The target was the SseB protein N-terminal domain-containing protein from an unclassified Picosynechococcus.

Target sequence: MDLDQQLQVLIDQAPQDGKMPQVMAQAIAPVLKAFAQKLQSLEYYVCQSLEGDWLITTLAQQSDPQQTKTVIYGFSSLALAQQHQGSNADPSLIAVPLPVTHLLFQLFSLAAVDSLILTEAQGSLEIRRQDLQQAVQQQLLGDRPRQTPGSQWA

Starting binder sequence: MKKILLIIIEHHLRPDDGGRESLAKIIFEFEDGSWVEAHFPFQKEEPYLPKEAIIRYFDENGNLLKEDRYVFEEPLTSEEAFEFSLRWVEENVR

Modelled complex:
């Protein structure tokens, strides 16, 4: 699935409350696309239980235990995901491929998670939930003051 | 006890159930590169709290030095699981 197809699935699945489909299509989806276009893969593997629970990781340094960071890891291949699990893999966890825009949407939606750490063959990069939220907020502000059809975002 | 450099805590997160979390693993990394992993097998039924622990101690090269297994009469809260794991480290890591 290309990015537009992935995003259309998210739009179609938005709560039918009279507001969320428009917010998804006009603010959230364009931001997810912009972030996804900077990445090398259309899908990433994440660790989940067979019940669909996500594995999240909280990091704390003993020197500053009140400063924590909670992340989800995503991997551009199954092999990278398996390497991360190591020799002591938990048999209740599986690596599941997800469309990149769906993974970014989960980061945007999950208050418990601070960042997504995406590992490619060449290295890892961090996408902060706060950056996604700030970009969506800016998209909403840019749309609110003016209803100019189609021309403002070329 | 060796000086702990980093503590890593992994949880299962169920996004469709209001973001319910259940503890999966606690990792203690020490200054010398050795580490302890306390694994809590997934519990898919309420109260979603650990009933077992498997605690493994590895040297800096990844060789297993010690492994203990526990089954609890009562499920542990996350705080109890952390305290249990830290006590294990205090008693078993030199």
């Amino acid at each position: 699935m290309d990015l537009d197809q992935q995003l259309q699935v998210l739009i179609d699945q938005a709560p039918q409350d009279g507001k969320m489909p428009q917010v998804m299509a006009q603010a959230i989806a364009p931001v997810l696309k912009a972030f996804a276009q900077k990445l090398q893969s259309l899908e990433y593997y994440v660790c989940q239980s067979l019940e669909g629970d996500w594995l999240i990781t909280t990091l704390a340094q003993q020197s500053d235990p009140q400063q924590t960071k909670t992340v989800i890891y995503g991997f551009s291949s199954l092999a990278l995901a398996q390497q991360h699990q190591g020799s002591n893999a938990d048999p209740s966890l599986i690596a599941v491929p997800l469309p990149v825009t769906h993974l970014l949407f989960q980061l945007f939606s999950l208050a418990a998670v601070d960042s997504l750490i995406l590992t490619e063959a060449q290295g890892s990069l961090e996408i902060r939930r706060q950056d996604l939220q700030q970009a969506v907020q800016q998209q909403l502000l840019g749309d609110r003051p003016r209803q100019t059809p189609g021309s403002q975002w070329a | 006890m060796k000086k702990i450099l980093l503590i890593i805590i992994e949880h299962h997160l169920r996004p469709d159930d209001g973001g319910r979390e259940s503890l999966a693993k606690i990792i203690f990394e020490f200054e010398d590169g050795s580490w302890v992993e306390a694994h809590f097998p997934f519990q898919k039924e309420e109260p979603y709290l650990p009933k077992e622990a498997i605690i493994r101690y590895f040297d800096e090269n990844g060789n297993l030095l010690k492994e203990d297994r526990y089954v609890f009469e009562e499920p542990l809260t996350s705080e109890e699981a952390f305290e249990f794991s830290l006590r294990w480290v205090e008693e078993n890591v030199r």

All structures and effects on binding were computed rather than measured, reflecting how a predictive model judged each interface.

The first variant, H11R/K44Y, far outperformed the starting design in silico and became the incumbent. The starting binder could not be placed reliably on the target. In the variant, Arg11 in the binder's first strand paired its backbone with target Ile56, lay against that residue and hydrogen-bonded to target Thr58, while binder loop residue Tyr44 rested on target Glu51. The long, polar arginine may have helped align the paired strands, but the gain could not be divided between the replacements.

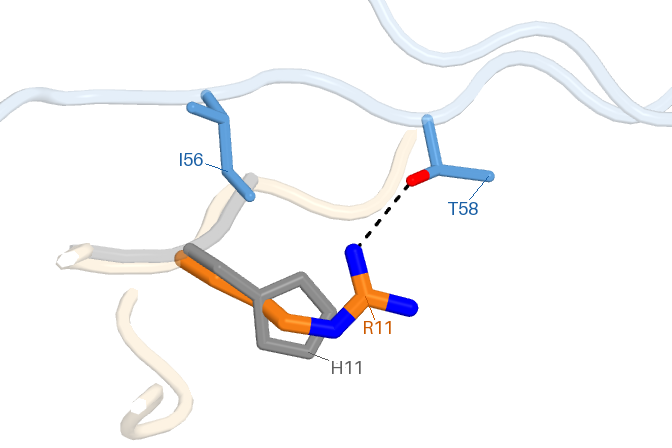
H11R with target Ile56 and Thr58, showing the old side chain in gray, the new one in orange and target residues in blue. These views use one predicted model apiece and draw its polar contacts as dashes; the discussion ignores those that don't recur across predictions.

Predicted affinity fell with I9L, which was discarded. Either residue at this first-strand position made a backbone hydrogen bond with target Thr58, so the contacts did not explain the loss. Isoleucine's greater preference for β-strands may have mattered.

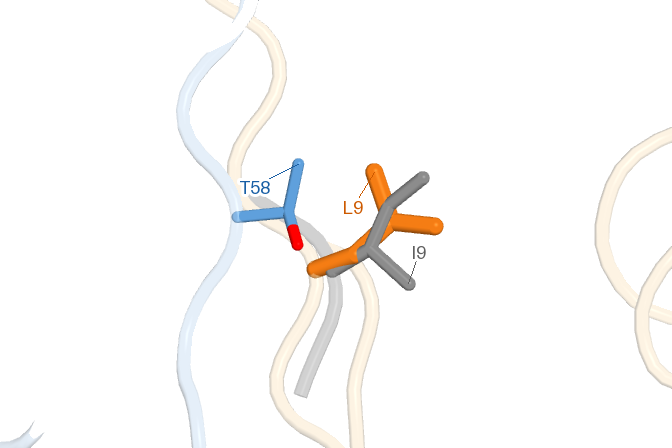
I9L beside target Thr58.

L6V/R11E was inferior to the incumbent by the score. Binder Leu6 had rested against target Gln61, whereas the shorter valine only grazed target Ala60. Binder Glu11 kept the pairing and packing with target Ile56 but lost the hydrogen bond to target Thr58, and binder Glu10 gained contact with target Thr57. Either replacement could have caused the decline.

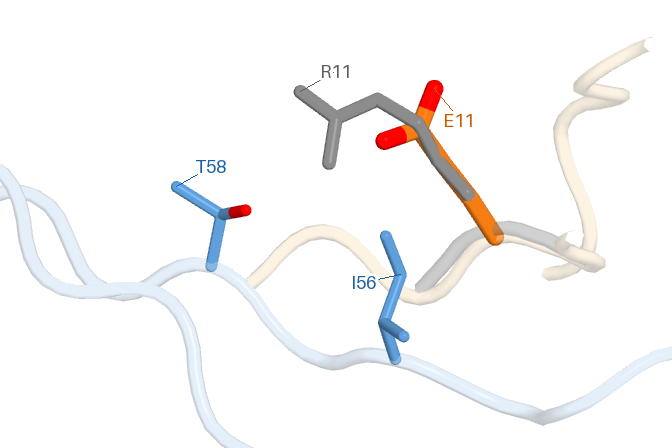
R11E with target Ile56 and Thr58.

R11K alone was predicted to impair binding and was not kept. Lysine preserved the positive charge and the interactions with target Ile56, but made no hydrogen bond to target Thr58. This suggested that, in this background, arginine's reach and hydrogen-bonding guanidinium group supplied something that charge alone did not.

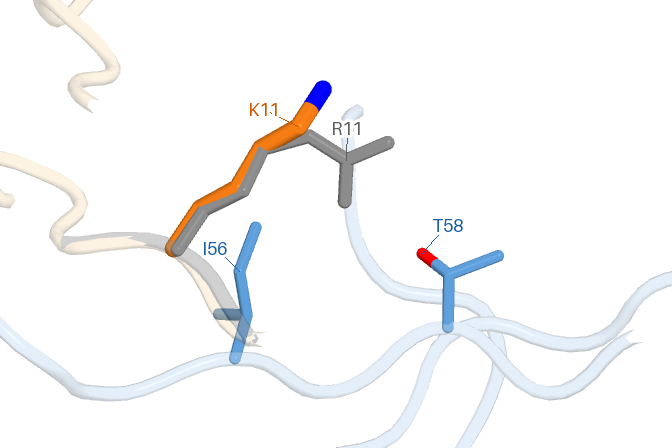
R11K with target Ile56 and Thr58.

R56M/F58Q, in the binder's fourth strand, left predicted affinity about the same, and the incumbent stood. Binder position 56 had no persistent target contact with either residue. Binder Gln58 formed a hydrogen bond to target Asn88, which phenylalanine had only brushed, but this brought no evident benefit.

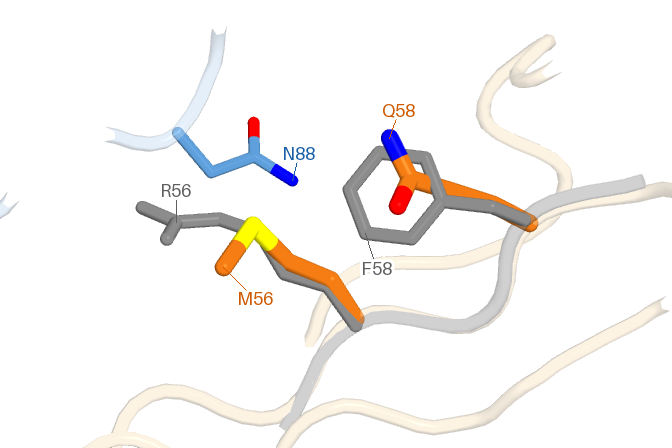
F58Q and R56M, shown with target Asn88.

I7E performed much like the incumbent in silico and was not adopted. Binder Ile7 had paired its backbone with target Ala60, whereas Glu7 paired with target Gln62 in a different binding pose. The similar outcome therefore did not show that glutamate suited the original arrangement.

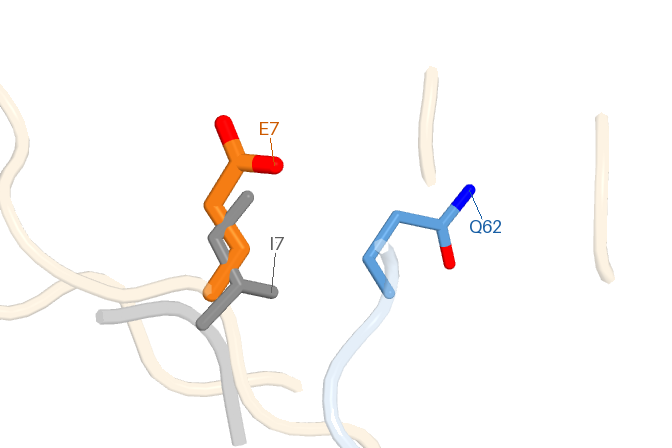
I7E near target Gln62, with the old binder superimposed on the new pose.

Predicted affinity was lower for L6N/R11K, which was set aside. The small, polar Asn6 of the binder only skimmed target Ala60 and Gln61, giving up leucine's packing, and binder Lys11 again lacked the hydrogen bond to target Thr58. Since R11K had underperformed alone, the effect of L6N remained uncertain.

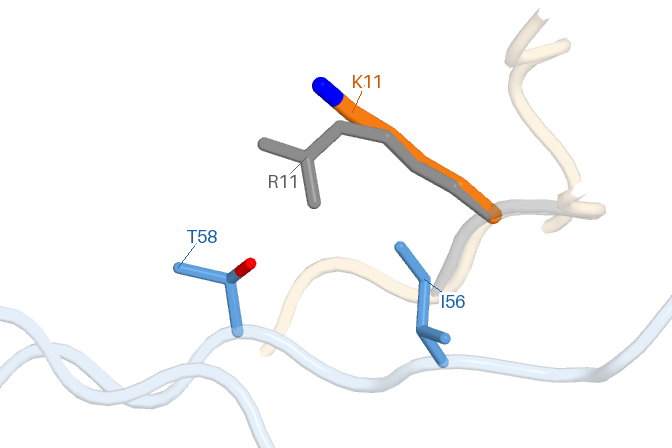
The R11K replacement of L6N/R11K, with target Ile56 and Thr58.

With H12W, predicted affinity rose sharply, and this variant became the incumbent. His12, in the binder's first strand, had lain against target Asp53 alone. Tryptophan kept that contact and extended across target Gln48, Ser49, Leu55 and Leu93. Its larger indole ring probably covered a partly hydrophobic patch that histidine could not fill. Elsewhere, binder Ile7 gained contact with target Gln62, and binder Phe42 with target Ser49 and Glu51.

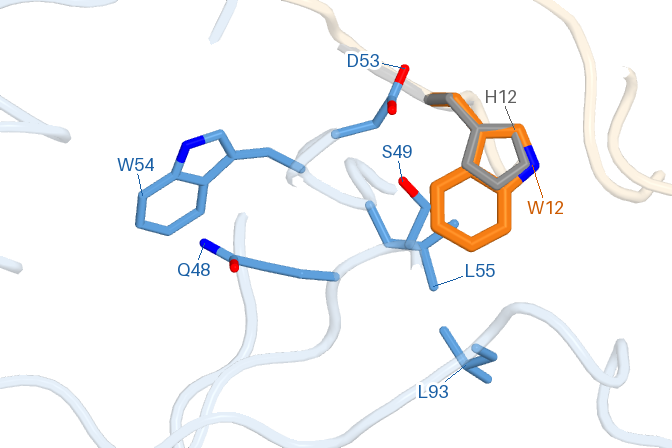
H12W among target Gln48, Ser49, Asp53, Trp54, Leu55 and Leu93.

F42K was predicted to improve binding and was carried forward. In a binder loop, Phe42 had contacted target Ser49, Glu51, Asp53 and Ser92, with a backbone hydrogen bond to target Asp90. Lysine gave up the Ser92 and Asp90 interactions, stayed against Ser49 and Asp53, and formed salt bridges with Glu51 and Asp53. A positive charge apparently suited this acidic part of the target better than an aromatic ring. Binder Pro15 also came to rest on target Leu110.

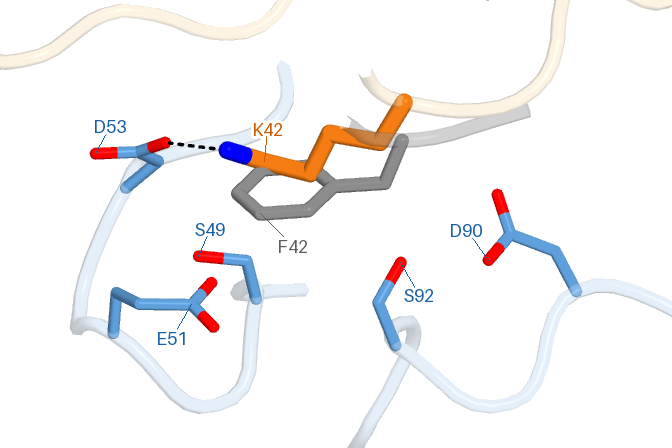
F42K with target Ser49, Glu51, Asp53, Asp90 and Ser92.

L5I/R11K was roughly level with the new incumbent by the score and was not retained. Binder position 5 kept its backbone hydrogen bond with target Gln62. Binder Lys11 held on to target Ile56 and once more lost the bond to target Thr58, this time without an overall penalty. Binder Trp12 and Lys42 may have made that bond dispensable, or L5I may have compensated.

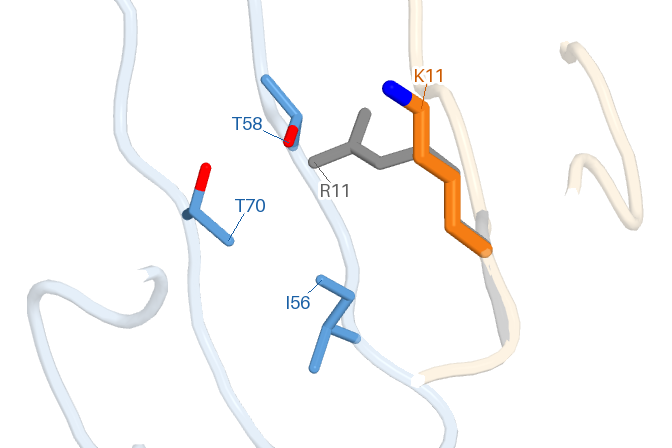
R11K with target Ile56, Thr58 and Thr70.

E10P/E21I underperformed severely in silico and was rejected. Binder Pro10 still touched target Leu55, and second-strand Ile21 settled against target Ile56, where glutamate had made only glancing contact with target Ile56 and Ala112. However, binder Pro15, His39 and Lys42 lost their packing against target Leu110, Asp90 and Ser49, respectively. Proline lacks an amide hydrogen and restricts the backbone, so it plausibly distorted the pairing strand, although neither replacement was tested alone.

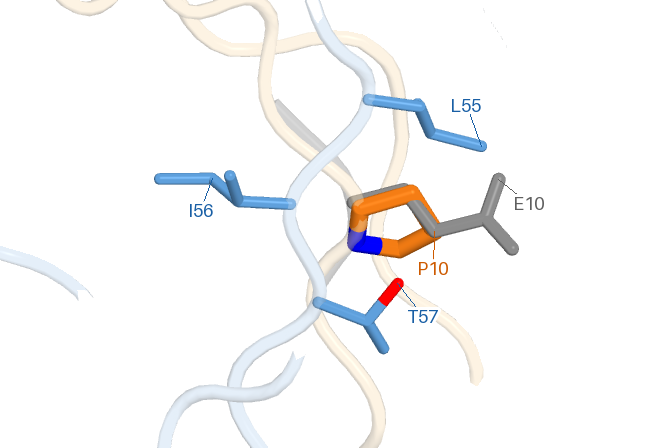
E10P alongside target Leu55, Ile56 and Thr57.

Predicted affinity hardly moved with L13I/P15Q, leaving the incumbent in place. Binder Ile13 kept the backbone bond to target Trp54 and the contact with target Ile56, but leaned on Trp54 instead of target Leu110. In the following binder loop, Gln15 retained proline's contact with Leu110 and lost that with Trp54. These shifts may have offset each other.

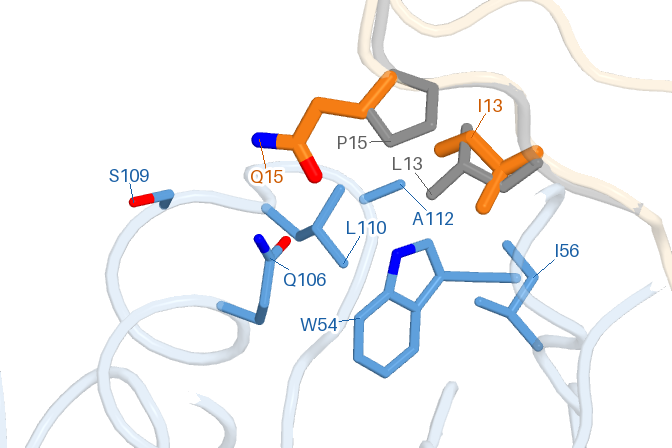
L13I and P15Q with target Trp54, Ile56, Gln106, Ser109, Leu110 and Ala112.

I4L was essentially neutral in silico and was not taken up. Both isomers lay against target Gln62 from the loop preceding the binder's first strand, suggesting little sensitivity to branching there.

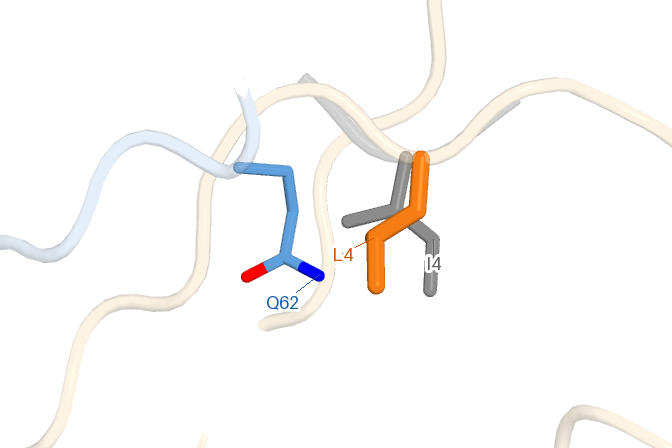
I4L beside target Gln62.

By the score, L6I was comparable to the incumbent, which was retained. Binder Leu6 had fitted against target Ala60 and Gln61, while isoleucine made only light contact with Ala60. Close packing at this position thus appeared nonessential in this background.

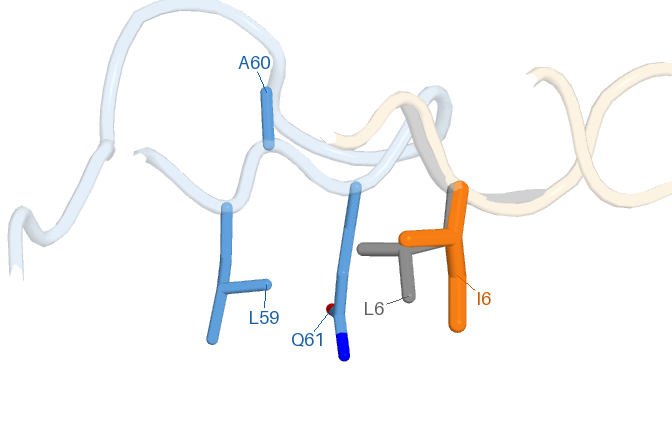
L6I with target Leu59, Ala60 and Gln61.

I8M made no appreciable difference to predicted affinity and was dropped. The flexible, nonpolar methionine covered target Leu59 as binder Ile8 had done. Binder Pro15 lost contact with target Leu110 at no evident cost.

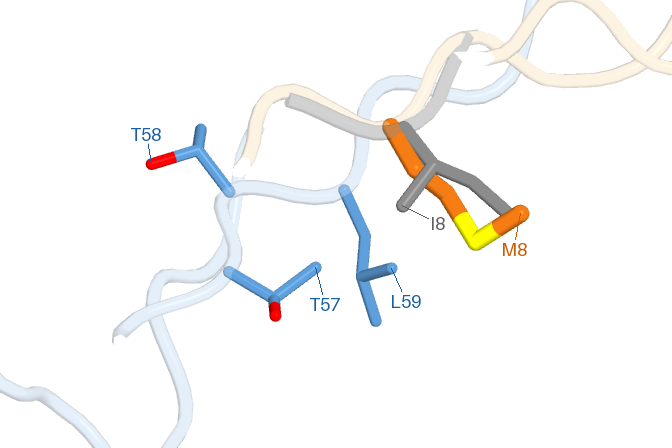
I8M with target Thr57, Thr58 and Leu59.

I8V/K42I was inferior by the score and was discarded. Binder Val8 still reached target Leu59, but binder Ile42 could form no salt bridges with target Glu51 and Asp53, and only grazed target Ser49, Asp53 and Ser92. Loss of the charge was the likelier cause, consistent with F42K, though a contribution from I8V could not be excluded.

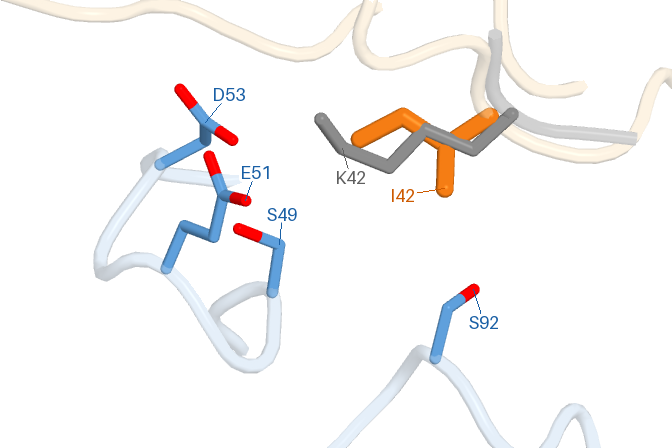
K42I with target Ser49, Glu51, Asp53 and Ser92.

K25S, in the binder's second strand, was predicted to leave binding about unchanged and was not kept. Neither residue engaged the target consistently. The contact between binder Pro15 and target Leu110 again disappeared without apparent consequence.

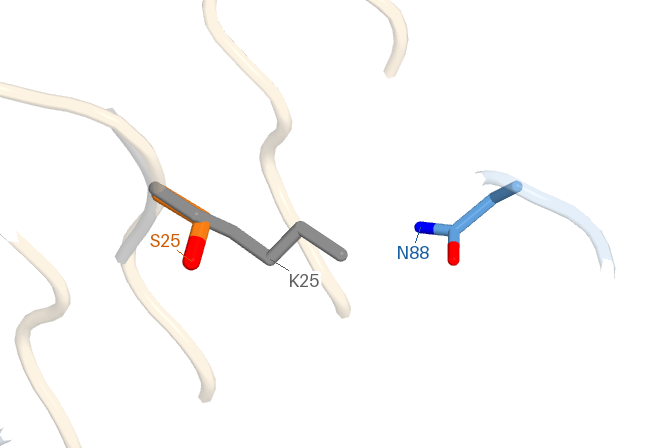
K25S, shown with target Asn88.

H39K roughly matched the incumbent in silico and did not displace it. His39, in the binder's third strand, had both hydrogen-bonded to and rested against target Asp90, whereas lysine formed a salt bridge with it. The charge pair seemingly exchanged one adequate polar interaction for another.

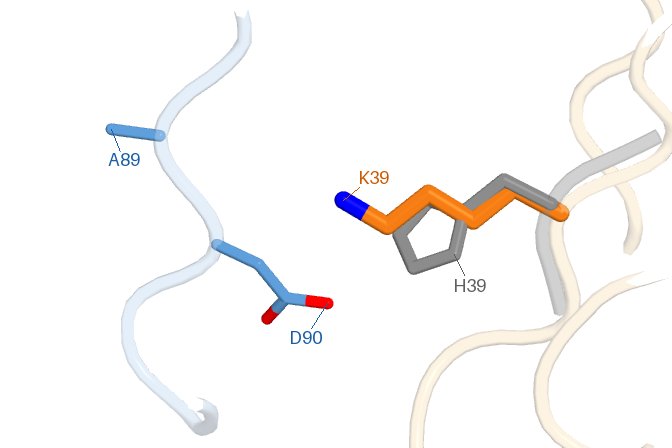
H39K with target Ala89 and Asp90.

The best design overall was H11R/H12W/F42K/K44Y, which far outperformed the starting binder in silico and had a confidently predicted interface.

Final binder sequence: MKKILLIIIERWLRPDDGGRESLAKIIFEFEDGSWVEAHFPKQYEEPYLPKEAIIRYFDENGNLLKEDRYVFEEPLTSEEAFEFSLRWVEENVR

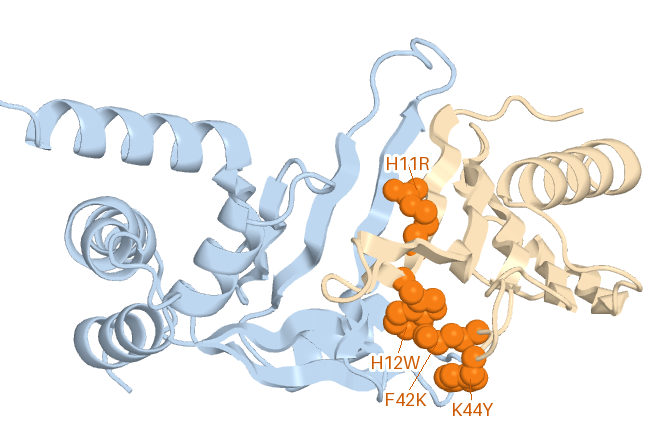
The final complex, with the target in pale blue, the binder in pale orange and side chains that differ from the start as orange spheres.

The predictions favored a binder whose first strand paired, through the backbone of positions 5, 7, 9, 11 and 13, with target Gln62, Ala60, Thr58, Ile56 and Trp54. On that framework, the clearest preferences were for a large aromatic residue, tryptophan, at binder position 12 over target Leu55 and Leu93, and for a positive residue, lysine, at binder position 42 beside target Glu51 and Asp53. Arginine, which reached target Thr58, was the safest choice at binder position 11, although lysine was tolerated alongside L5I in the later background. Binder Tyr44 contacted target Glu51 but was never assessed alone. Isoleucine was preferred to leucine at binder position 9, whereas positions 4, 6 and 8 accepted certain similar nonpolar residues, and either histidine or lysine served at position 39 opposite target Asp90. Replacements at binder positions 25, 56 and 58 offered no predicted gain. With the caveat that each came from a combined variant, the predictions argued against proline within the pairing strand, glutamate at binder position 11 and a nonpolar isoleucine in place of binder Lys42.